# Reshaping a nanobody against a bacterial virulence factor domain-containing protein

The surface covered by this nanobody had a helical part, with acidic side chains beside a methionine, and a strand part, where a tryptophan and leucines lay near basic residues. A loop bearing a phenylalanine completed the site. The target was a bacterial virulence factor domain-containing protein, possibly just one domain of it.

Target sequence: MAQFTILYWQDIPSLVEARAGRKRAKIQLSDRFQELIDSVAMRKGLFGTDSYLEEWRKGSPEQCDGSPEEVARAVADDLEARYESIEAEAMAAAIAARKATNKSD

Starting nanobody: QVQLVESGGGLVQAGGSLRLSCAASGRTDSIRLMGWFRQAPGKEREFVAAIYLKSGSTYYADSVKGRFTISRDNAKNTVYLQMNSLKPEDTAVYYCAAGSLDTDSDDLPSYIVYWGQGTQVTVSS

Modelled complex:
């Protein structure tokens, strides 16, 4: 049994940490997740602001069978496999937010 | 720690082109993203274009897509903005920016953005 957490920017995952007792494992997701975060931040006008930093959050801890290394790998692989749906949801939300705040250009 | 120096601004006729350069110096090995923002008088600074130095991925504001191209020369730690089909509404001070993100070990990442001094672009009708 290991407990894992996911580090998010808004709803976009960035890093997986798993632990069991004194053992820990961390996996940084592939660069495309950080590129997505930056793309959304630029569209929302958050890039280079304190508001960008305020969007980082940790997800709720979850329990999973396996060592910390096995759990972190499994969670990271699942997130990587779902990248395209994560991207689509994040971009749709960014577009919707822009329409709600902008006049016509 | 990181210094950014823009060049290439100036006065140009509508429909013309300019190429901006931004050279980075100092602790450049931590920079992941470089780009351009612009600010016209009385307006807020707005995003123009960015490039990820490792992957080469590019991002553009809708208002410039198809007219502006961002590129990089990693050996020179320099990014370029090729601005074509310029319009009077492109008139602004253009700022280079560089982003550094540290996601190391602890709870929350630190994120640092470095800014250049700006270069004026004026597009006359």
């Amino acid at each position: 049994m290991a407990q894992f957490t996911i580090l998010y920017w808004q709803d976009i995952p960035s890093l997986v940490e798993a632990r069991a007792g004194r053992k820990r494992a961390k996996i940084q997701l592939s660069d495309r997740f950080q590129e997505l975060i930056d793309s959304v931040a630029m569209r929302k006008g958050l890039f280079g602001t304190d508001s960008y930093l305020e969007e980082w959050r940790k997800g709720s801890p979850e329990q999973c069978d396996g060592s910390p290394e096995e759990v972190a790998r499994a969670v990271a692989d699942d997130l990587e496999a779902r990248y395209e749906s994560i991207e689509a949801e994040a971009m749709a939300a960014a577009i919707a937010a822009r329409k709600a705040t902008n006049k016509s250009d | 720690q990181v210094q950014l120096v823009e060049s290439g601004g100036g006065l140009v006729q509508a429909g013309g082109s300019l190429r901006l350069s931004c050279a980075a110096s100092g602790r450049t090995d931590s920079i992941r993203l470089m780009g351009w923002f612009r600010q016209a008088p009385g307006k807020e600074r707005e995003f123009v274009a960015a490039i990820y130095l490792k992957s080469g991925s590019t991002y553009y504001a809708d208002s410039v897509k198809g007219r502006f191209t961002i590129s990089r020369d990693n050996a020179k730690n320099t990014v370029y903005l090729q601005m074509n089909s310029l319009k009077p509404e492109d008139t602004a001070v253009y700022y280079c920016a560089a982003g550094s993100l540290d996601t190391d070990s602890d709870d929350l990442p630190s994120y640092i953005v470095y800014w250049g001094q700006g270069t004026q672009v004026t597009v006359s009708s």

Numbering runs sequentially along each chain, not by an antibody scheme. Every structure and outcome here was computed, with nothing measured at the bench. Each mutant was built on the running best and compared with it, and all replacements were in the binder.

## Y52F and Y59R

In CDR2, Y52 lay against target E35 and hydrogen-bonded to D38, while Y59 rested on target E35 and S39. The mutant came out ahead in the prediction and became the running best.

F52 still covered both acids, without the hydrogen bond. R59 formed a salt bridge with target E35 and a hydrogen bond to S39. A positive charge plausibly suited this acidic helix, though neither replacement was tested alone.

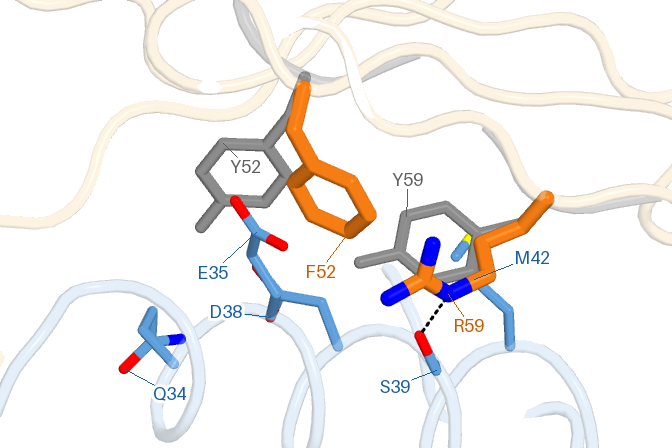
Y52F and Y59R near target E35, D38 and S39, with old side chains gray, new ones orange and target residues blue. In every panel, a dashed line is a polar contact in that particular model; the discussion ignores those that don't recur across predictions.

## R59Y and V113D

This mutant restored tyrosine in place of R59, the partner of target E35 and S39, and replaced CDR3's V113, which touched target F47 and G48. Predicted affinity was lower.

Y59 lay against target M42 and R43, and D113 only grazed the loop. Losing a salt bridge and bringing a charge near a nonpolar patch could each have hurt.

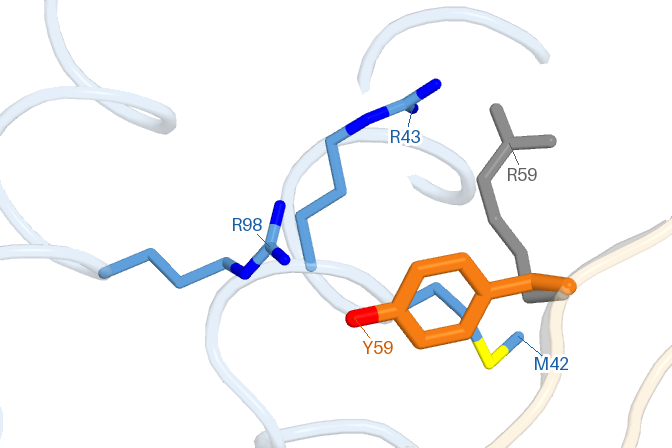
R59Y near target M42 and R43, with the old binder laid onto the new pose.

## R59Y and T103I

The same reversal at R59 was paired with a replacement of CDR3's T103, which hydrogen-bonded to target Q28. The calculation disfavored the pair.

Y59 kept a hydrogen bond to target S39 but could not supply the salt bridge, and I103 merely brushed target K26 and Q28. Both mutants that restored Y59 fell behind, consistent with arginine being useful there.

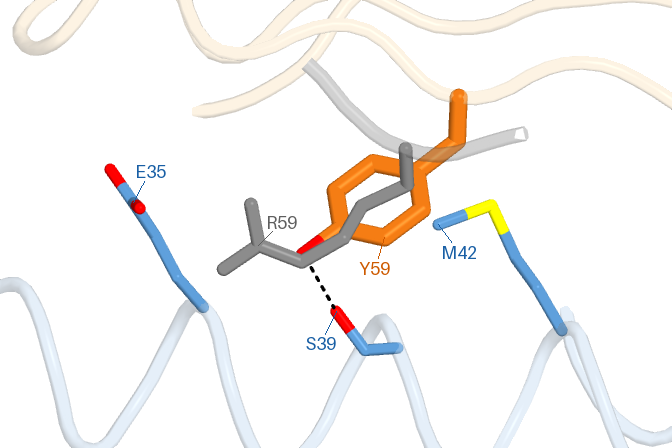
R59Y near target E35, S39 and M42.

## S57P and T103N

S57 in CDR2 had only slight contact with target E35, and T103 had its hydrogen bond to target Q28. This mutant fell far behind in the prediction.

The modelled placement was too uncertain for new contacts to be read. Proline may have distorted CDR2, but that remained a guess.

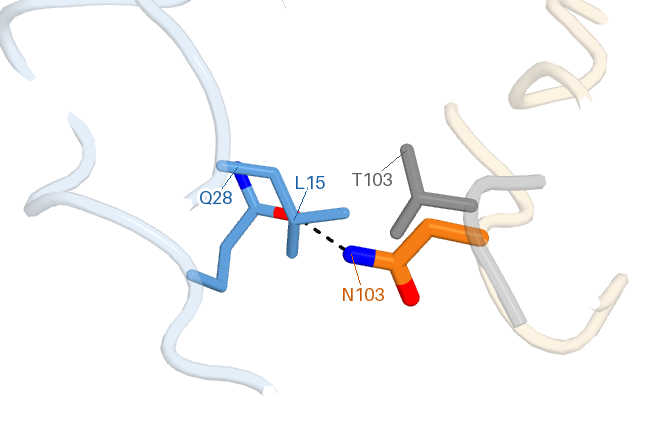
T103N near target L15 and Q28.

## T103Y and S105G

Both replacements faced the strands, where T103 bonded to target Q28 and S105 made a backbone hydrogen bond to target K26. They were predicted to improve binding and were carried forward.

Y103 lay across target Q28 and hydrogen-bonded to S14 and Q34, while G105 stayed only loosely near target K26. The ring probably filled space that threonine could not reach, although glycine's flexibility may also have helped.

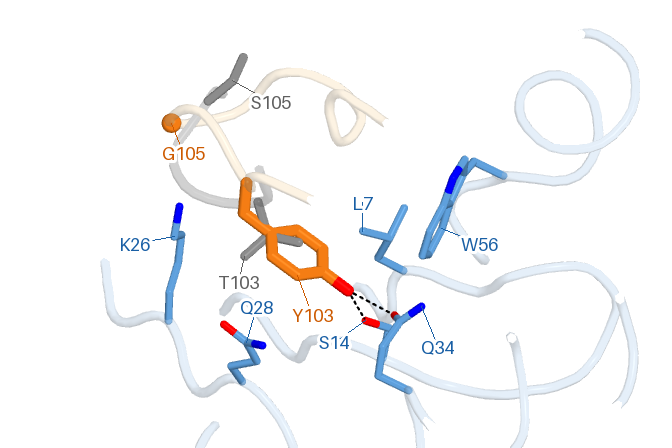
T103Y and S105G near target S14, K26, Q28 and Q34.

## R32K and G99D

In the running best, R32 of CDR1 only skimmed target Q28, and G99 of CDR3 skimmed target F47. Predicted affinity dropped with these replacements.

K32 found no stable partner. D99 touched target F47 but sat close to target D38, suggesting repulsion between the acids. Binder Y111 and V113 also lost their hold on target F47.

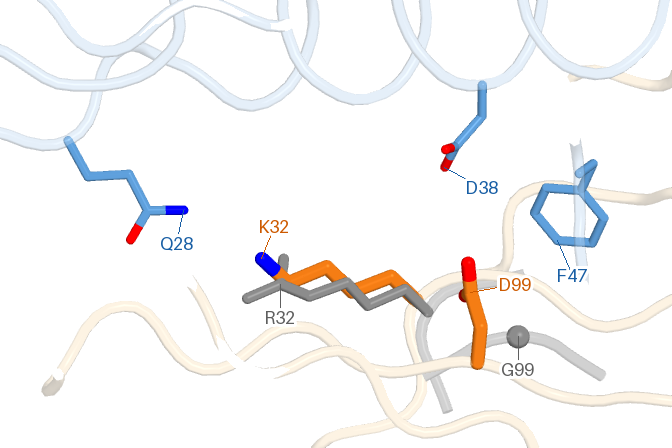
G99D and R32K near target Q28, D38 and F47.

## S57Y and Y111P

S57 lay at the fringe of target E35. Y111 in CDR3 nestled against target F47, Y52 and L53 and hydrogen-bonded to the backbone of G48. The mutant was disfavored by the calculation.

Y57 gained a hydrogen bond to target E87, and binder R32 and R59 gained salt bridges. P111, however, reached neither target L53 nor G48. The new polar contacts apparently did not make up for losing the aromatic ring.

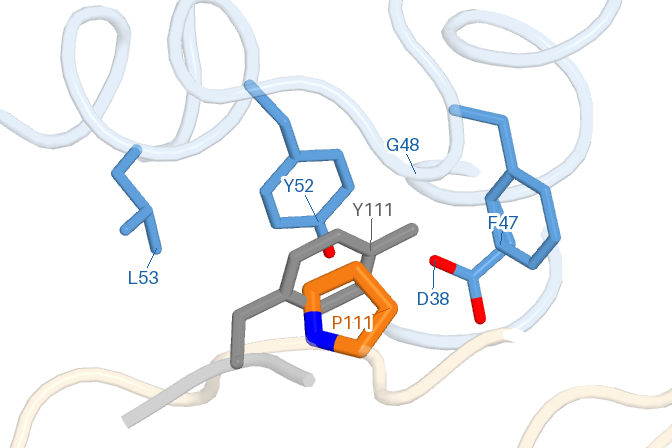
Y111P near target F47, G48, Y52 and L53.

## R32Y and V113L

R32 had little contact beyond a touch on target Q28, while V113 sat against target F47 and G48. The mutant came out far ahead in the prediction and took over as the running best.

Y32 both rested against and hydrogen-bonded to target Q34 and D38, whereas L113 hardly reached target G48. Elsewhere, framework F37 and F47 gained contacts with the target loop, while binder Y111 left target F47. Tyrosine's combination of ring and hydroxyl seemed the likelier source of the gain, but it was not isolated.

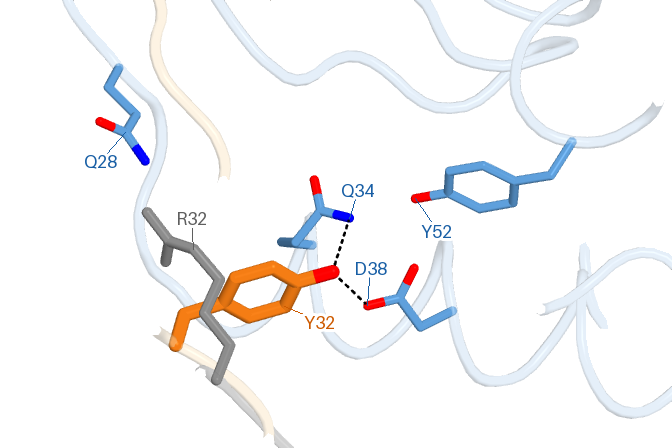
R32Y near target Q28, Q34 and D38.

## Y103S and L113V

Y103 now spread over target L7, S14, L15 and Q28, with a backbone hydrogen bond to K26. L113 was only marginally engaged with target G48. Predicted affinity was much lower for this pair.

V113 settled against target G48, but S103 kept just a faint contact with target Q28. The framework's recent gains also disappeared. Uncovering the strand surface was probably the main cost.

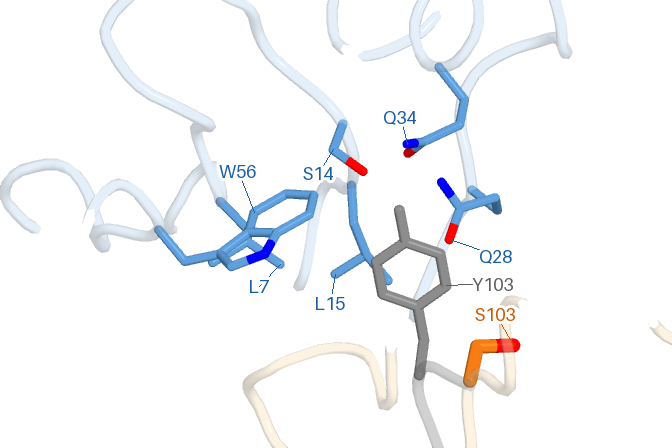
Y103S near target L7, S14, L15 and Q28.

## D107Q and P109L

In CDR3, D107 formed a salt bridge with target K58, and P109 sat against target L7 and W56. These replacements were predicted to impair binding.

Q107 made only glancing contacts. L109 kept proline's partners, but binder Y103 lost target L7 and K26. The missing charge, a less rigid loop or both could have been responsible.

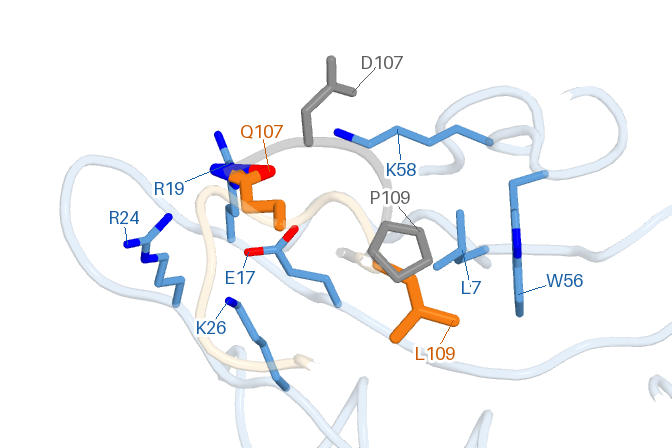
P109L and D107Q near target L7, W56 and K58.

## S55G and L108V

S55 in CDR2 hydrogen-bonded to target E35, and L108 in CDR3 leaned on target W56 and R57. The prediction placed this mutant behind the running best.

G55 had no lasting contact, and V108 retained only target W56. Both shorter residues gave something up, so either might explain the result.

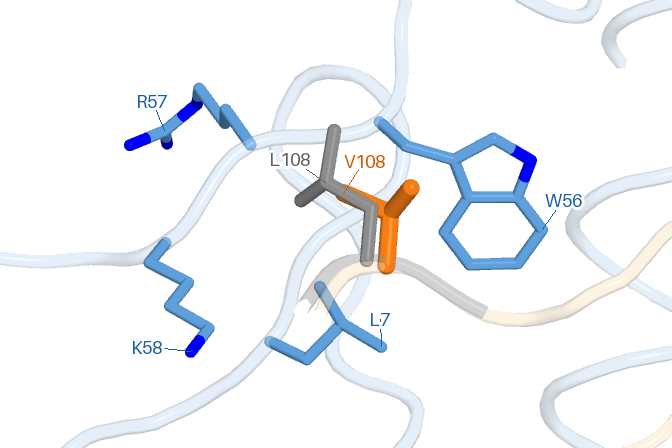
L108V near target W56 and R57.

## F52W and D107Y

F52 covered target E35 and D38, and D107 paired with target K58. The calculation favored the running best over this mutant.

W52 added contact with target M42 and a hydrogen bond to D38, but Y107 scarcely met target K58. As with Q107, removing the acid accompanied a decline, suggesting that the salt bridge mattered. Tryptophan's own effect remained unknown.

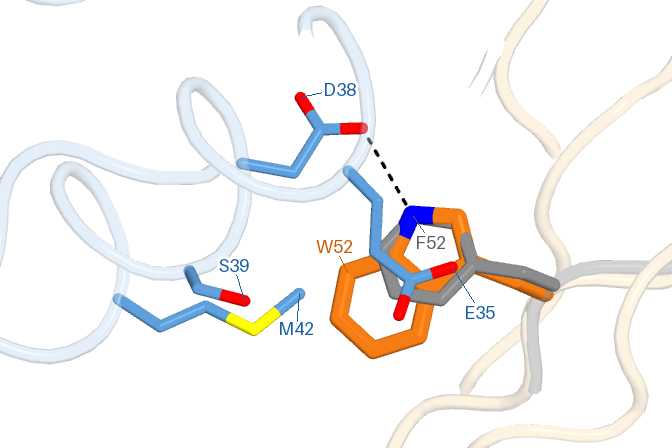
F52W near target E35, D38 and M42.

## S57R and Y111F

S57 was still at the edge of target E35, and Y111 lay against target Y52 and L53. Predicted affinity was essentially unchanged, so the running best was kept.

R57 formed a salt bridge with target E35. F111 kept tyrosine's partners and added target F47, while binder F47 and L101 each lost a contact. Gains and losses may have cancelled. Taken with P111, this hinted that the ring mattered more than the hydroxyl.

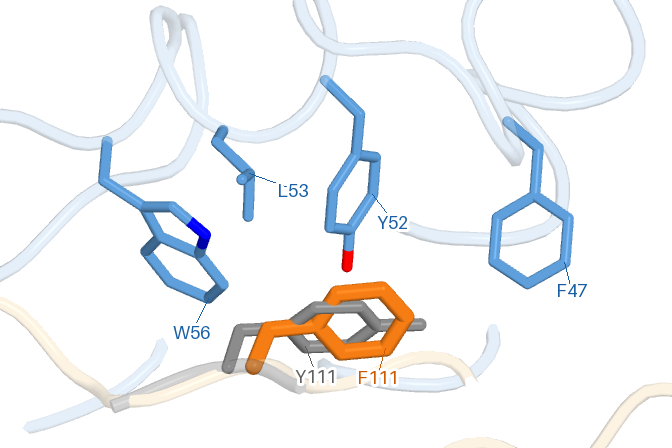
Y111F near target F47, Y52 and L53.

## Y103P and P109I

Y103 spanned the strands from target L7 to Q28, and P109 touched target L7 and W56. This pair came out behind in the prediction.

P103 held only target Q28. I109 preserved its predecessor's contacts, but binder L101 and L108 both slipped off target W56. Less strand coverage and an altered loop shape were plausible causes.

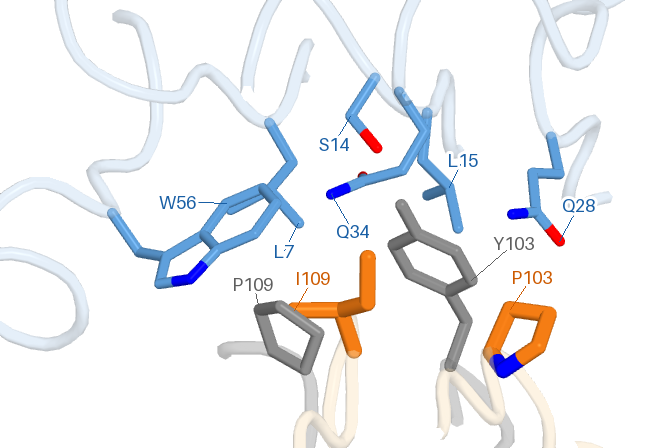
Y103P and P109I near target L7, L15, Q28 and W56.

## Y103G and L108I

Here Y103, with its broad strand contact, was replaced along with L108, the neighbor of target W56 and R57. Binding was predicted to weaken.

G103 only brushed target K26, and I108 traded its predecessor's partners for target L7. All three mutants that removed Y103 fell behind, pointing to a need for a large ring, though each carried another replacement.

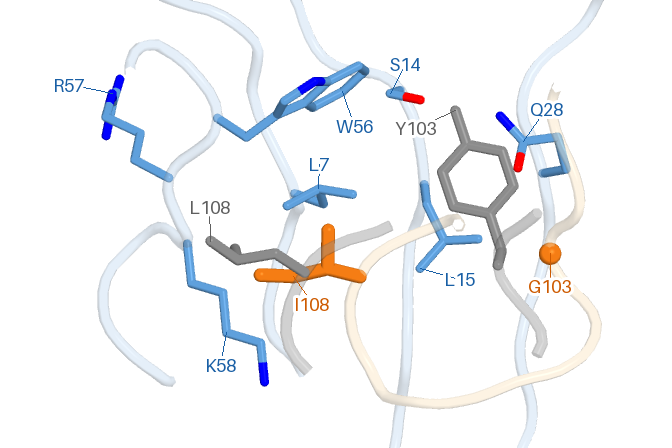
Y103G and L108I near target L7, Q28, W56 and R57.

## K54S and L101T

K54 in CDR2 made a salt bridge with target D31, and L101 in CDR3 lay against target Q34 and W56. The calculation strongly disfavored this mutant.

S54 made only a hydrogen bond to target D31, and T101 kept just a light touch on target Q34. Weaker charge pairing and lost nonpolar bulk may have compounded each other.

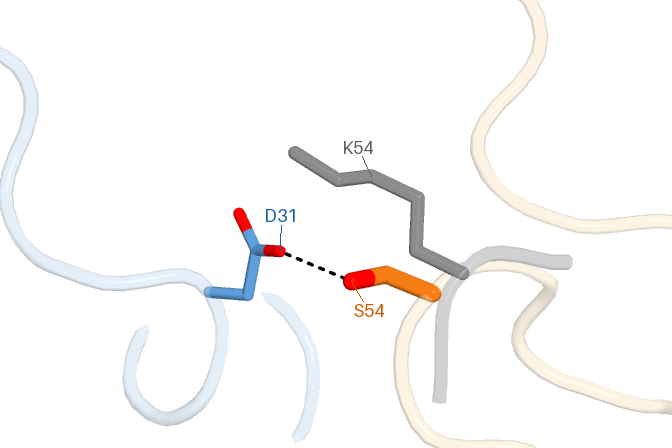
K54S near target D31.

## The resulting design and what the target wants

The overall best carried R32Y, Y52F, Y59R, T103Y, S105G and V113L. It came out far ahead of the start in the prediction, with a confidently modelled interface.

Final nanobody: QVQLVESGGGLVQAGGSLRLSCAASGRTDSIYLMGWFRQAPGKEREFVAAIFLKSGSTRYADSVKGRFTISRDNAKNTVYLQMNSLKPEDTAVYYCAAGSLDYDGDDLPSYILYWGQGTQVTVSS

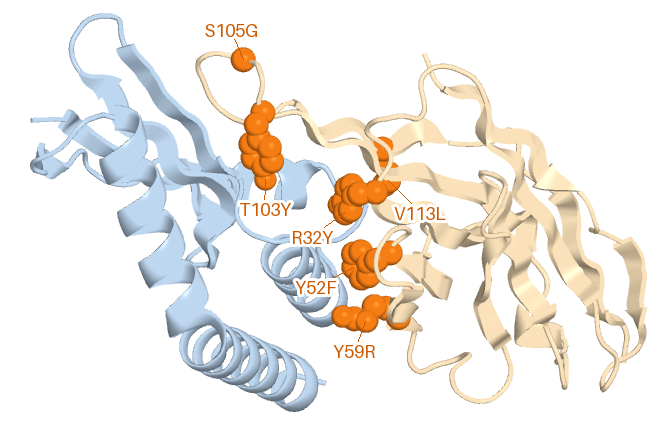
The whole final complex, with the target pale blue, the binder pale orange and side chains that differ from the start as orange spheres.

Along the target's acidic helix, the predictions favored aromatic and hydrogen-bonding side chains: binder Y32 at target Q34 and D38, F52 over E35 and D38, and S55 at E35. They also favored binder K54 opposite target D31, and R59, which ended up at target S39 and M42 without its earlier salt bridge.

Across the strands, they favored a large ring at binder position 103, leucines at 101 and 108 and proline at 109 around target W56, and an acid at 107 facing target K58. Binder D106 added a salt bridge with target R24 but was never varied. An aromatic residue at binder position 111 suited target Y52 and L53, while binder L33, F37 and F47 met target F47.

The calculation disfavored mutants that brought acids near target D38 or F47, removed the charges at binder positions 54 or 107, shrank the nonpolar CDR3 side chains or introduced prolines. Because replacements always came in pairs, these preferences for single positions remain inferences.